# Antibody changes at the strand surface of YabP

The starting design is an antibody Fv modelled against the strands and adjoining loops of YabP, a sporulation protein from a Bacillota bacterium.

Target: MRGGNSDHNLTVVNREQVVVSGVAAVASFDDQEIVLETELGSLTIRGEELHIKQLDLDSGRFAVDGLVNALIYSGRTGRQASRGRSRGGFLDRLLR

Starting design: VH: EVQLQQSGAELVKPGASVKLSCTSSGFTSEFNFMQWVKQRPEEGLEWIGRIIEHNGRIKYDPKFQGKATITVDTSSNTAYLQLNSLTSEDTALYYCTRFQIERPIYFFYWGQGTLVTVSA VL: DIQMTQSPASLSASVGETVTITCRASGNVLGLLSWFQQKQGKSPQLLVYSGSKLADGVPSRFSGSGSGTQYSLKINSLQPEDFGTYYCQHLLSPIGTFGGGTKLEIK

In silico complex, binder last:
């Protein structure tokens, strides 16, 4: 919706494509690992030959093709995630 | 007020090595990318490589494999670029840069550049 | 690896003219392309990201367009402060590659 946030959804098709909504930031990416910040916590996508197919921060949508080996959530949702991970700075992470 | 502060200019002899530094300050979120870029006088920008801080994975442009070594010291928020076996072709301005892909926009941060002059 | 071919390498124009700089990728970069301006003696500054979105504080006379492998930066009604060198860069992992640059000079 307006404001750049939407419900978070994760769709995996044939272990060859991952589509994610509710993405607030891309913390890192390469052909083996992508780390996304979502409103529900950090999501790590691990795989092989990962190629970003869509990145639209206005809508919060992200898509990647490649062989998917793991999908890992970390951090907590809600107020804690907002304070510590999804919007937290380098200093915030050091002080936790 | 995000800043990338780079070390001072270097005047070095051919065959030597040099280690440049880039210290990050003022960041309120974790940036997991640090990149290095070379610019020879009157020439364009050349991407040297980058490091992903949280997993230590480094990627170099093949042209810089063996020439450049990128490292980080997370305790001091400092990235380093070491250049080996210096020649006149290594005389250039070297930038560190970081970027953040975070709603609503992209942020790009560049250091001020470090001039390396290789002279006999 | 995706290579970026930027043209022209240099361009002379007068204040008030409109110019277009192009960048062609050797493979589809899916709109994940940025444009930078570098003034003499300064670090590069972001102008455009995601192919067409203006960075904060960039005047509306700058516009980016394109998709797939073909991208353009258009500068309407050139001002004295617009002269300098322009670079495109793709952000498609894992290697960030710059175009060769376009030096924009006063005619």
């Amino acid at each position: 919706m307006r404001g750049g946030n939407s419900d978070h959804n994760l769709t995996v098709v044939n272990r060859e494509q991952v589509v994610v909504s509710g993405v607030a930031a891309v913390a890192s990416f390469d052909d083996q690992e992508i780390v996304l910040e979502t409103e529900l916590g950090s999501l790590t996508i691990r795989g092989e030959e990962l190629h970003i197919k869509q990145l639209d921060l206005d809508s919060g949508r992200f898509a990647v093709d490649g062989l998917v080996n793991a999908l890992i959530y970390s951090g907590r949702t809600g107020r804690q995630a907002s304070r510590g991970r999804s919007r937290g700075g380098f200093l915030d992470r050091l002080l936790r | 007020e995000v800043q990338l502060q780079q070390s001072g200019a270097e005047l070095v002899k051919p065959g030597a090595s040099v280690k440049l530094s880039c210290t990050s300050s003022g960041f309120t979120s974790e940036f997991n990318f640090m990149q290095w870029v070379k610019q020879r006088p009157e020439e364009g920008l050349e991407w040297i490589g980058r490091i992903i801080e949280h997993n230590g994975r480094i990627k170099y442009d093949p042209k810089f494999q063996g020439k450049a070594t990128i490292t980080v010291d997370t305790s001091s928020n400092t990235a380093y670029l070491q250049l080996n076996s210096l020649t006149s072709e290594d005389t250039a301005l070297y930038y560190c840069t970081r970027f953040q892909i975070e709603r609503p926009i992209y942020f790009f941060y560049w250091g001020q550049g470090t001039l390396v002059t290789v002279s006999a | 690896d995706i290579q970026m071919t930027q043209s022209p390498a240099s361009l002379s124009a007068s204040v008030g003219e409109t110019v277009t700089i192009t960048c062609r990728a050797s493979g589809n970069v899916l709109g994940l392309l940025s444009w930078f301006q570098q003034k003499q003696g300064k670090s590069p500054q972001l102008l455009v990201y995601s192919g067409s979105k203006l960075a904060d504080g960039v005047p509306s006379r700058f516009s980016g367009s394109g998709s797939g492998t073909q991208y353009s930066l258009k500068i309407n009604s050139l001002q004295p402060e617009d002269f300098g060198t322009y670079y495109c860069q793709h952000l498609l992992s894992p290697i960030g590659t710059f175009g060769g640059g376009t030096k924009l000079e006063i005619k």

H: and L: mark the antibody's heavy and light chains, each numbered sequentially; unprefixed residues belong to the target. CDR-H3 forms backbone hydrogen bonds with Ala24 and Val26, CDR-H2 meets Asp30 and Glu33, and the light chain lies against Ile52, Lys53 and Leu55.

All structures and binding effects here are computed and await experimental confirmation. Each mutant is made from, and compared with, the best design so far, the incumbent.

## Mutant 1

Changing L:leucine 32 to methionine and L:leucine 91 to glycine leaves predicted binding unchanged. In CDR-L1, methionine keeps the Leu55 contact and adds Phe29, which L:Leu91 in CDR-L3 only grazed. The pose shifts and H:Ile101 loses its Val26 hydrogen bond, so gains and losses may cancel.

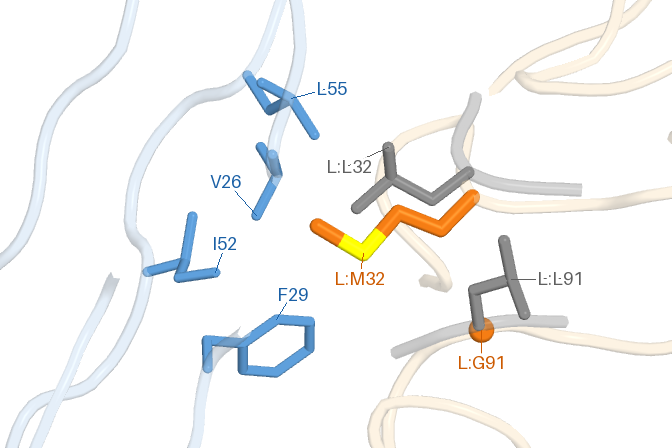
L:Leu32 to methionine and L:Leu91 to glycine near Phe29 and Leu55, with old side chains gray, new ones orange and target residues blue. Throughout, dashed lines are the polar contacts of just the one model drawn; some don't hold up in repeat predictions, and the text doesn't count them.

## Mutant 2

With H:arginine 57 changed to serine, predicted binding is sharply reduced. This CDR-H2 arginine pairs with Asp30 and rests against Gln32. Short, neutral serine cannot form that salt bridge, a likely cause, although the mutant cannot be placed reliably.

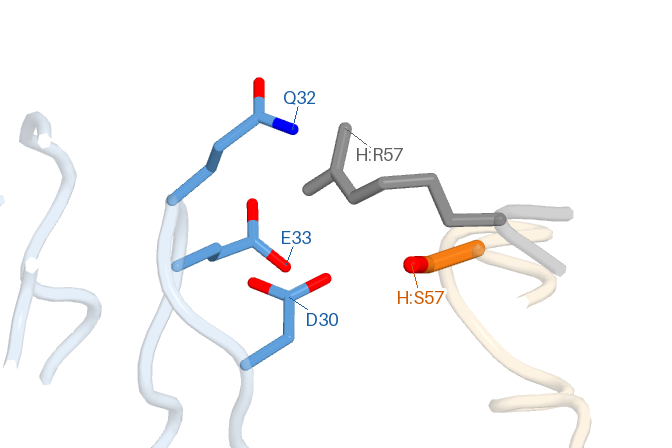
H:Arg57 to serine, overlaid on the earlier pose near Asp30, Gln32 and Glu33.

## Mutant 3

Changing H:serine 29 to phenylalanine and H:arginine 50 to leucine gives a poorer predicted binder. Position 29, in CDR-H1, makes no stable contact either way, while leucine in CDR-H2 loses arginine's light touch on Phe29 and Asp30. The pose moves, breaking hydrogen bonds from H:His54 and H:Asn55 to Glu33, which may explain the decline.

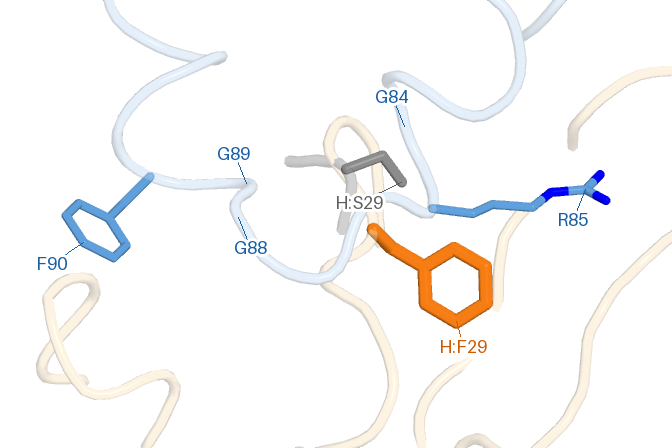
H:Ser29 to phenylalanine, with Arg85 and Phe90.

## Mutant 4

The predicted effect of H:asparagine 32 to tryptophan with L:serine 93 to lysine is neutral. Tryptophan in CDR-H1 loses faint contacts with Ala27 and Ser28. In CDR-L3, lysine gives up serine's packing on Phe29 and Asp30 and merely brushes His51. The pose shifts, but neither original side chain appears essential.

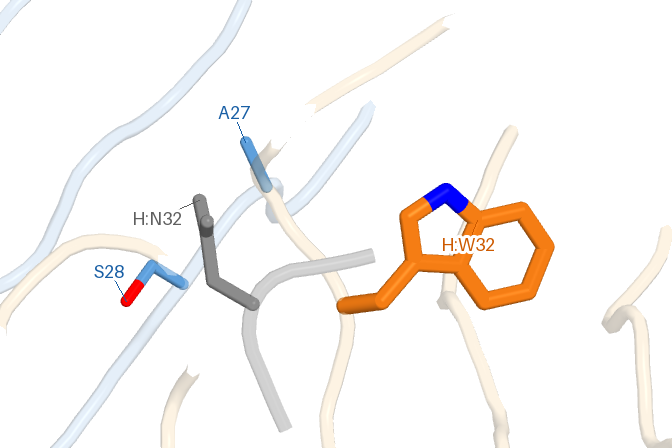
H:Asn32 to tryptophan, with Ala27 and Ser28.

## Mutant 5

Combining H:glutamate 30 to threonine with L:leucine 32 to methionine leaves predicted binding essentially unchanged. The CDR-H1 residue trades a salt bridge with Arg93 for packing on Glu37, while methionine retains Leu55. That bridge to the target's tail seems dispensable.

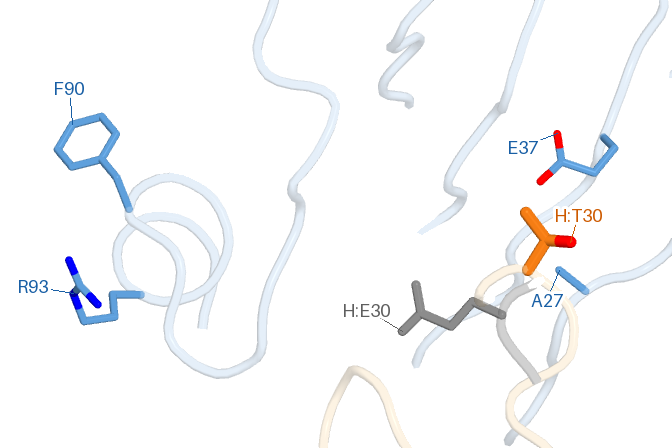
H:Glu30 to threonine, with Glu37 and Arg93.

## Mutant 6

When L:leucine 30 changes to glutamate, predicted binding is improved, and this mutant becomes the incumbent. Both residues pack against Lys53 from CDR-L1, but a negative charge plausibly suits the lysine better. Elsewhere, H:Lys59 gains a salt bridge with Asp31, and H:Arg50 and L:Leu92 settle against Phe29.

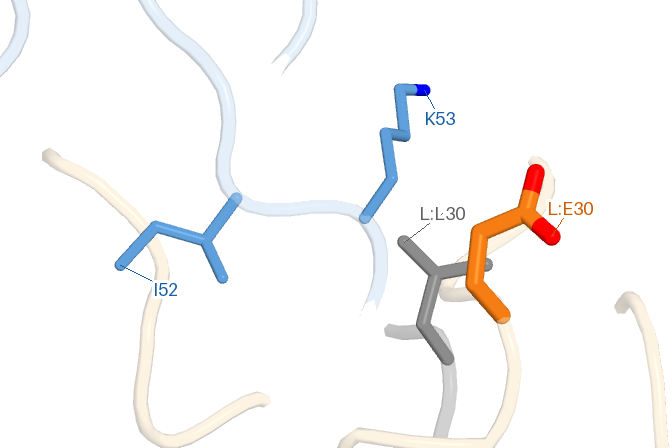
L:Leu30 to glutamate, with Ile52 and Lys53.

## Mutant 7

Changing H:glutamate 102 to isoleucine has no appreciable predicted effect, so it is not kept. Either side chain covers Ala25 from CDR-H3, suggesting that charge is unnecessary here. Nearby, H:Arg103 exchanges a hydrogen bond to the Val23 backbone for one to the Asp58 backbone.

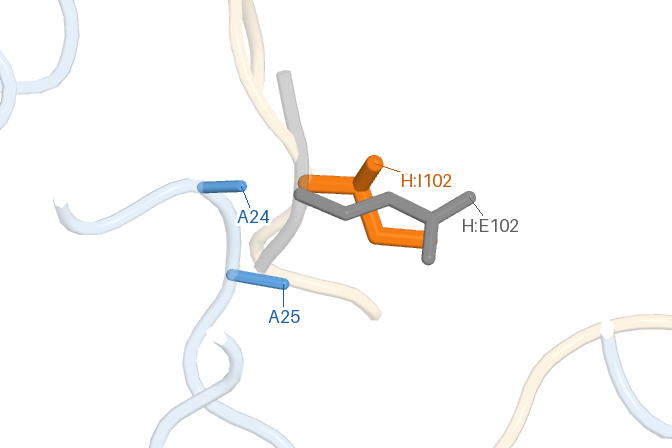
H:Glu102 to isoleucine, with Ala24 and Ala25.

## Mutant 8

Together, H:histidine 54 to tyrosine and H:proline 104 to glycine make a much poorer predicted binder. The CDR-H2 histidine lightly touches Ser28, Glu33 and Val35; the CDR-H3 proline skims Leu57 and Asp58. A larger ring or a looser loop could be responsible, but no dependable pose emerges to distinguish them.

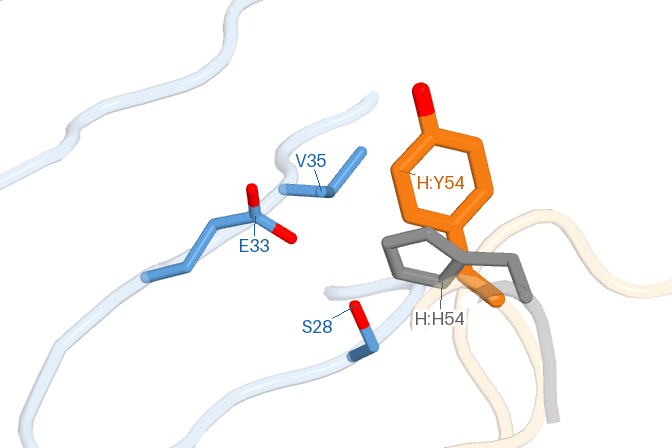
H:His54 to tyrosine, overlaid on the earlier pose near Ser28, Glu33 and Val35.

## Mutant 9

For H:histidine 54 to tyrosine with H:isoleucine 101 to leucine, the predicted effect is strongly negative. Tyrosine packs on Ala27 and Val35. Leucine, in CDR-H3, preserves the Val26 contacts but exchanges Leu57 for Phe29. These contacts do not explain the decline, though the tyrosine is shared with mutant 8.

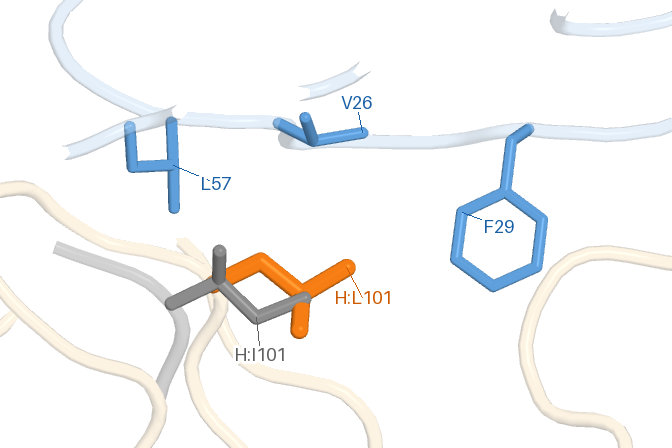
H:Ile101 to leucine, with Val26, Phe29 and Leu57.

## Mutant 10

Predicted binding is reduced by H:glutamate 102 to serine with L:leucine 92 to isoleucine. Serine still meets Ala25. In CDR-L3, however, leucine spans Phe29, Ile52 and Leu55, whereas isoleucine retains only Ile52 in a shifted pose. Its earlier branching may fit this hydrophobic patch poorly, though neither change is isolated.

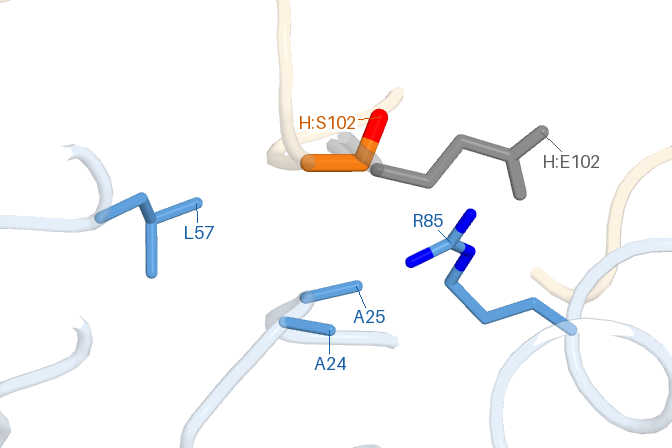
H:Glu102 to serine, with Ala24 and Ala25.

## Mutant 11

On its own, L:leucine 92 to tyrosine gives a far poorer predicted binder. The ring lies against His51 and Ile52, abandoning Phe29 and Leu55. The pose moves and H:Arg50 also leaves Phe29. The patch apparently needs leucine's shape more than extra bulk.

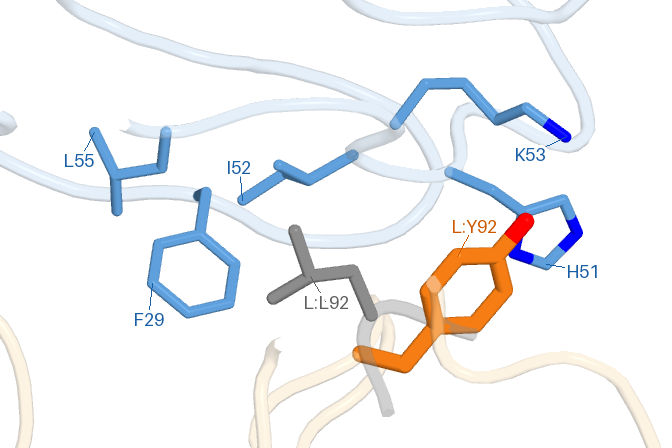
L:Leu92 to tyrosine, with Phe29, His51, Ile52 and Leu55.

## Mutant 12

The predicted effect of H:isoleucine 101 to methionine is strongly negative. Methionine keeps the Val26 contacts and reaches Phe29 and Leu55 instead of Leu57. The pose shifts, separating H:Phe33 from Ser28 and H:Arg50 from Phe29. The longer, unbranched chain may gain its contacts at its neighbours' expense.

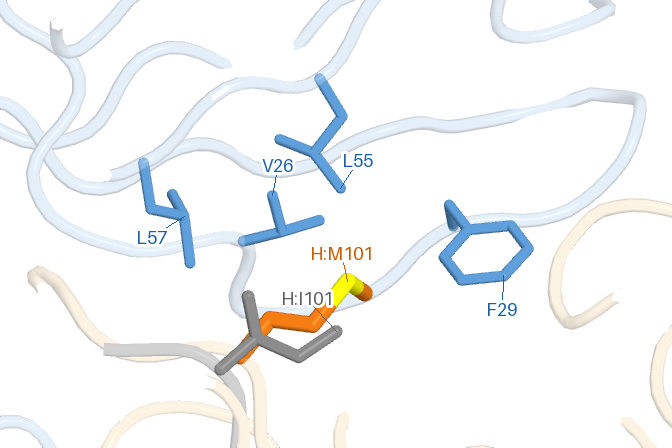
H:Ile101 to methionine, with Val26, Phe29, Leu55 and Leu57.

## Mutant 13

Changing H:arginine 103 to lysine and L:leucine 92 to isoleucine greatly reduces predicted binding. Lysine keeps the backbone bond with Ala24 but loses the Glu39 salt bridge and hydrogen bonds to the Val23 and Leu57 backbones. A single amino group probably cannot replace arginine's several donors. Isoleucine again leaves Phe29 and Leu55 as the pose shifts, so both changes may contribute.

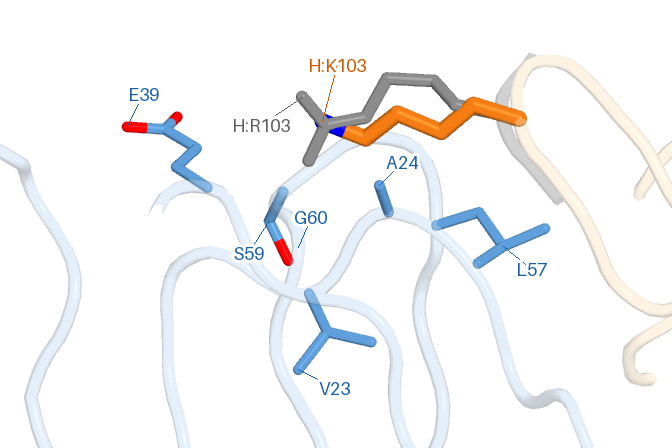
H:Arg103 to lysine, with Val23, Ala24, Glu39 and Leu57.

## Mutant 14

Pairing H:isoleucine 101 to leucine with H:glutamate 102 to isoleucine yields a better predicted binder, the new incumbent. Leucine keeps Val26 and moves from Leu57 to Leu55, isoleucine covers Ala25, and H:Pro104 gains a backbone hydrogen bond with Asp58. Isoleucine alone was neutral, so the benefit may come from leucine or from the pairing. This also strengthens the suspicion against the tyrosine in mutant 9.

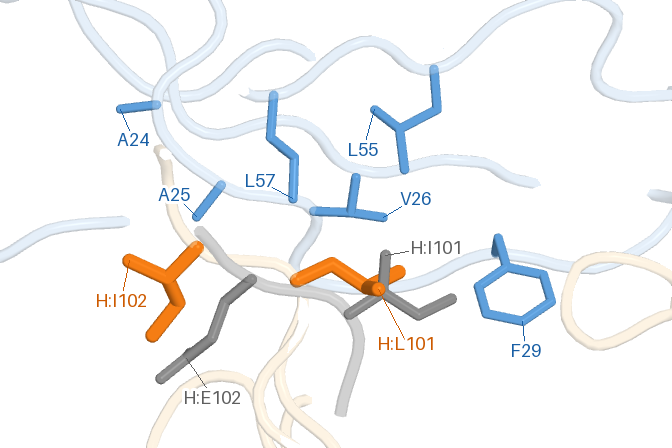
H:Ile101 to leucine and H:Glu102 to isoleucine, with Ala25, Val26, Leu55 and Leu57.

## Mutant 15

With H:proline 104 to glycine and L:leucine 92 to tyrosine, predicted binding is greatly reduced. Glycine loses the Asp58 bond, and tyrosine trades Phe29 and Leu55 for Ile52. The pose shifts, taking H:Phe31 off Ala25, Ala27 and Glu37. Tyrosine was already damaging alone, so glycine's share is uncertain.

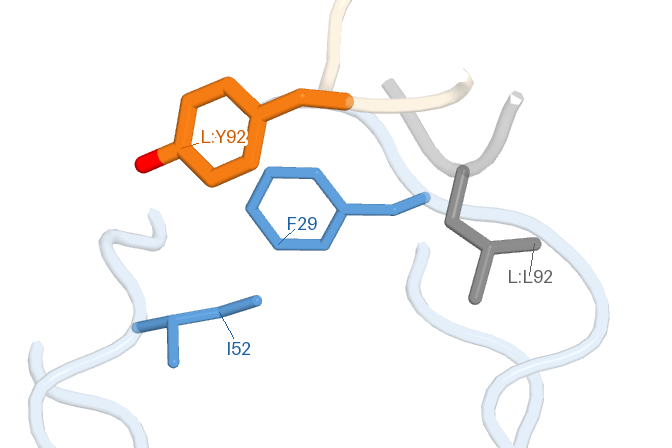
L:Leu92 to tyrosine, with Phe29 and Ile52.

## What the predictions favor

Mutant 14 is the best design overall and a far better predicted binder than the start. It carries L:Glu30, H:Leu101 and H:Ile102.

Final design: VH: EVQLQQSGAELVKPGASVKLSCTSSGFTSEFNFMQWVKQRPEEGLEWIGRIIEHNGRIKYDPKFQGKATITVDTSSNTAYLQLNSLTSEDTALYYCTRFQLIRPIYFFYWGQGTLVTVSA VL: DIQMTQSPASLSASVGETVTITCRASGNVEGLLSWFQQKQGKSPQLLVYSGSKLADGVPSRFSGSGSGTQYSLKINSLQPEDFGTYYCQHLLSPIGTFGGGTKLEIK

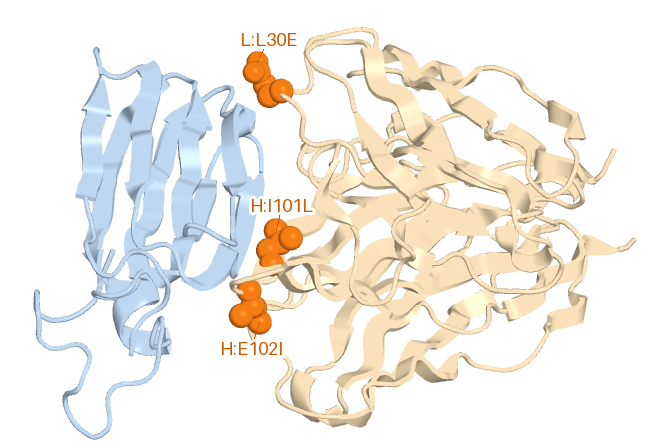
The final complex, with the target pale blue, the binder pale orange and changed side chains as orange spheres.

The predictions favor a CDR-H3 that bonds backbone to backbone with Ala24, Val26 and Asp58. Leucine at H:101, paired with isoleucine at H:102, covers Val26, Leu55 and Ala25. Phe29 draws packing from H:Phe33, H:Arg50, H:Phe99 and L:Leu92, the last also reaching Leu55.

Around this hydrophobic centre, they favor complementary charges. In the final model, H:Arg57 pairs with Asp30, H:Lys59 with Asp31, H:Arg103 with Glu39, L:Glu30 with Lys53, and L:Lys53 with Asp56 and Asp58.

They disfavor serine at H:57, methionine at H:101 and tyrosine at L:92. Tyrosine at H:54, lysine at H:103, glycine at H:104 and isoleucine at L:92 are also suspect, though tested only in combination. Added hydrophobic contacts appear useful only when the surrounding loops stay seated.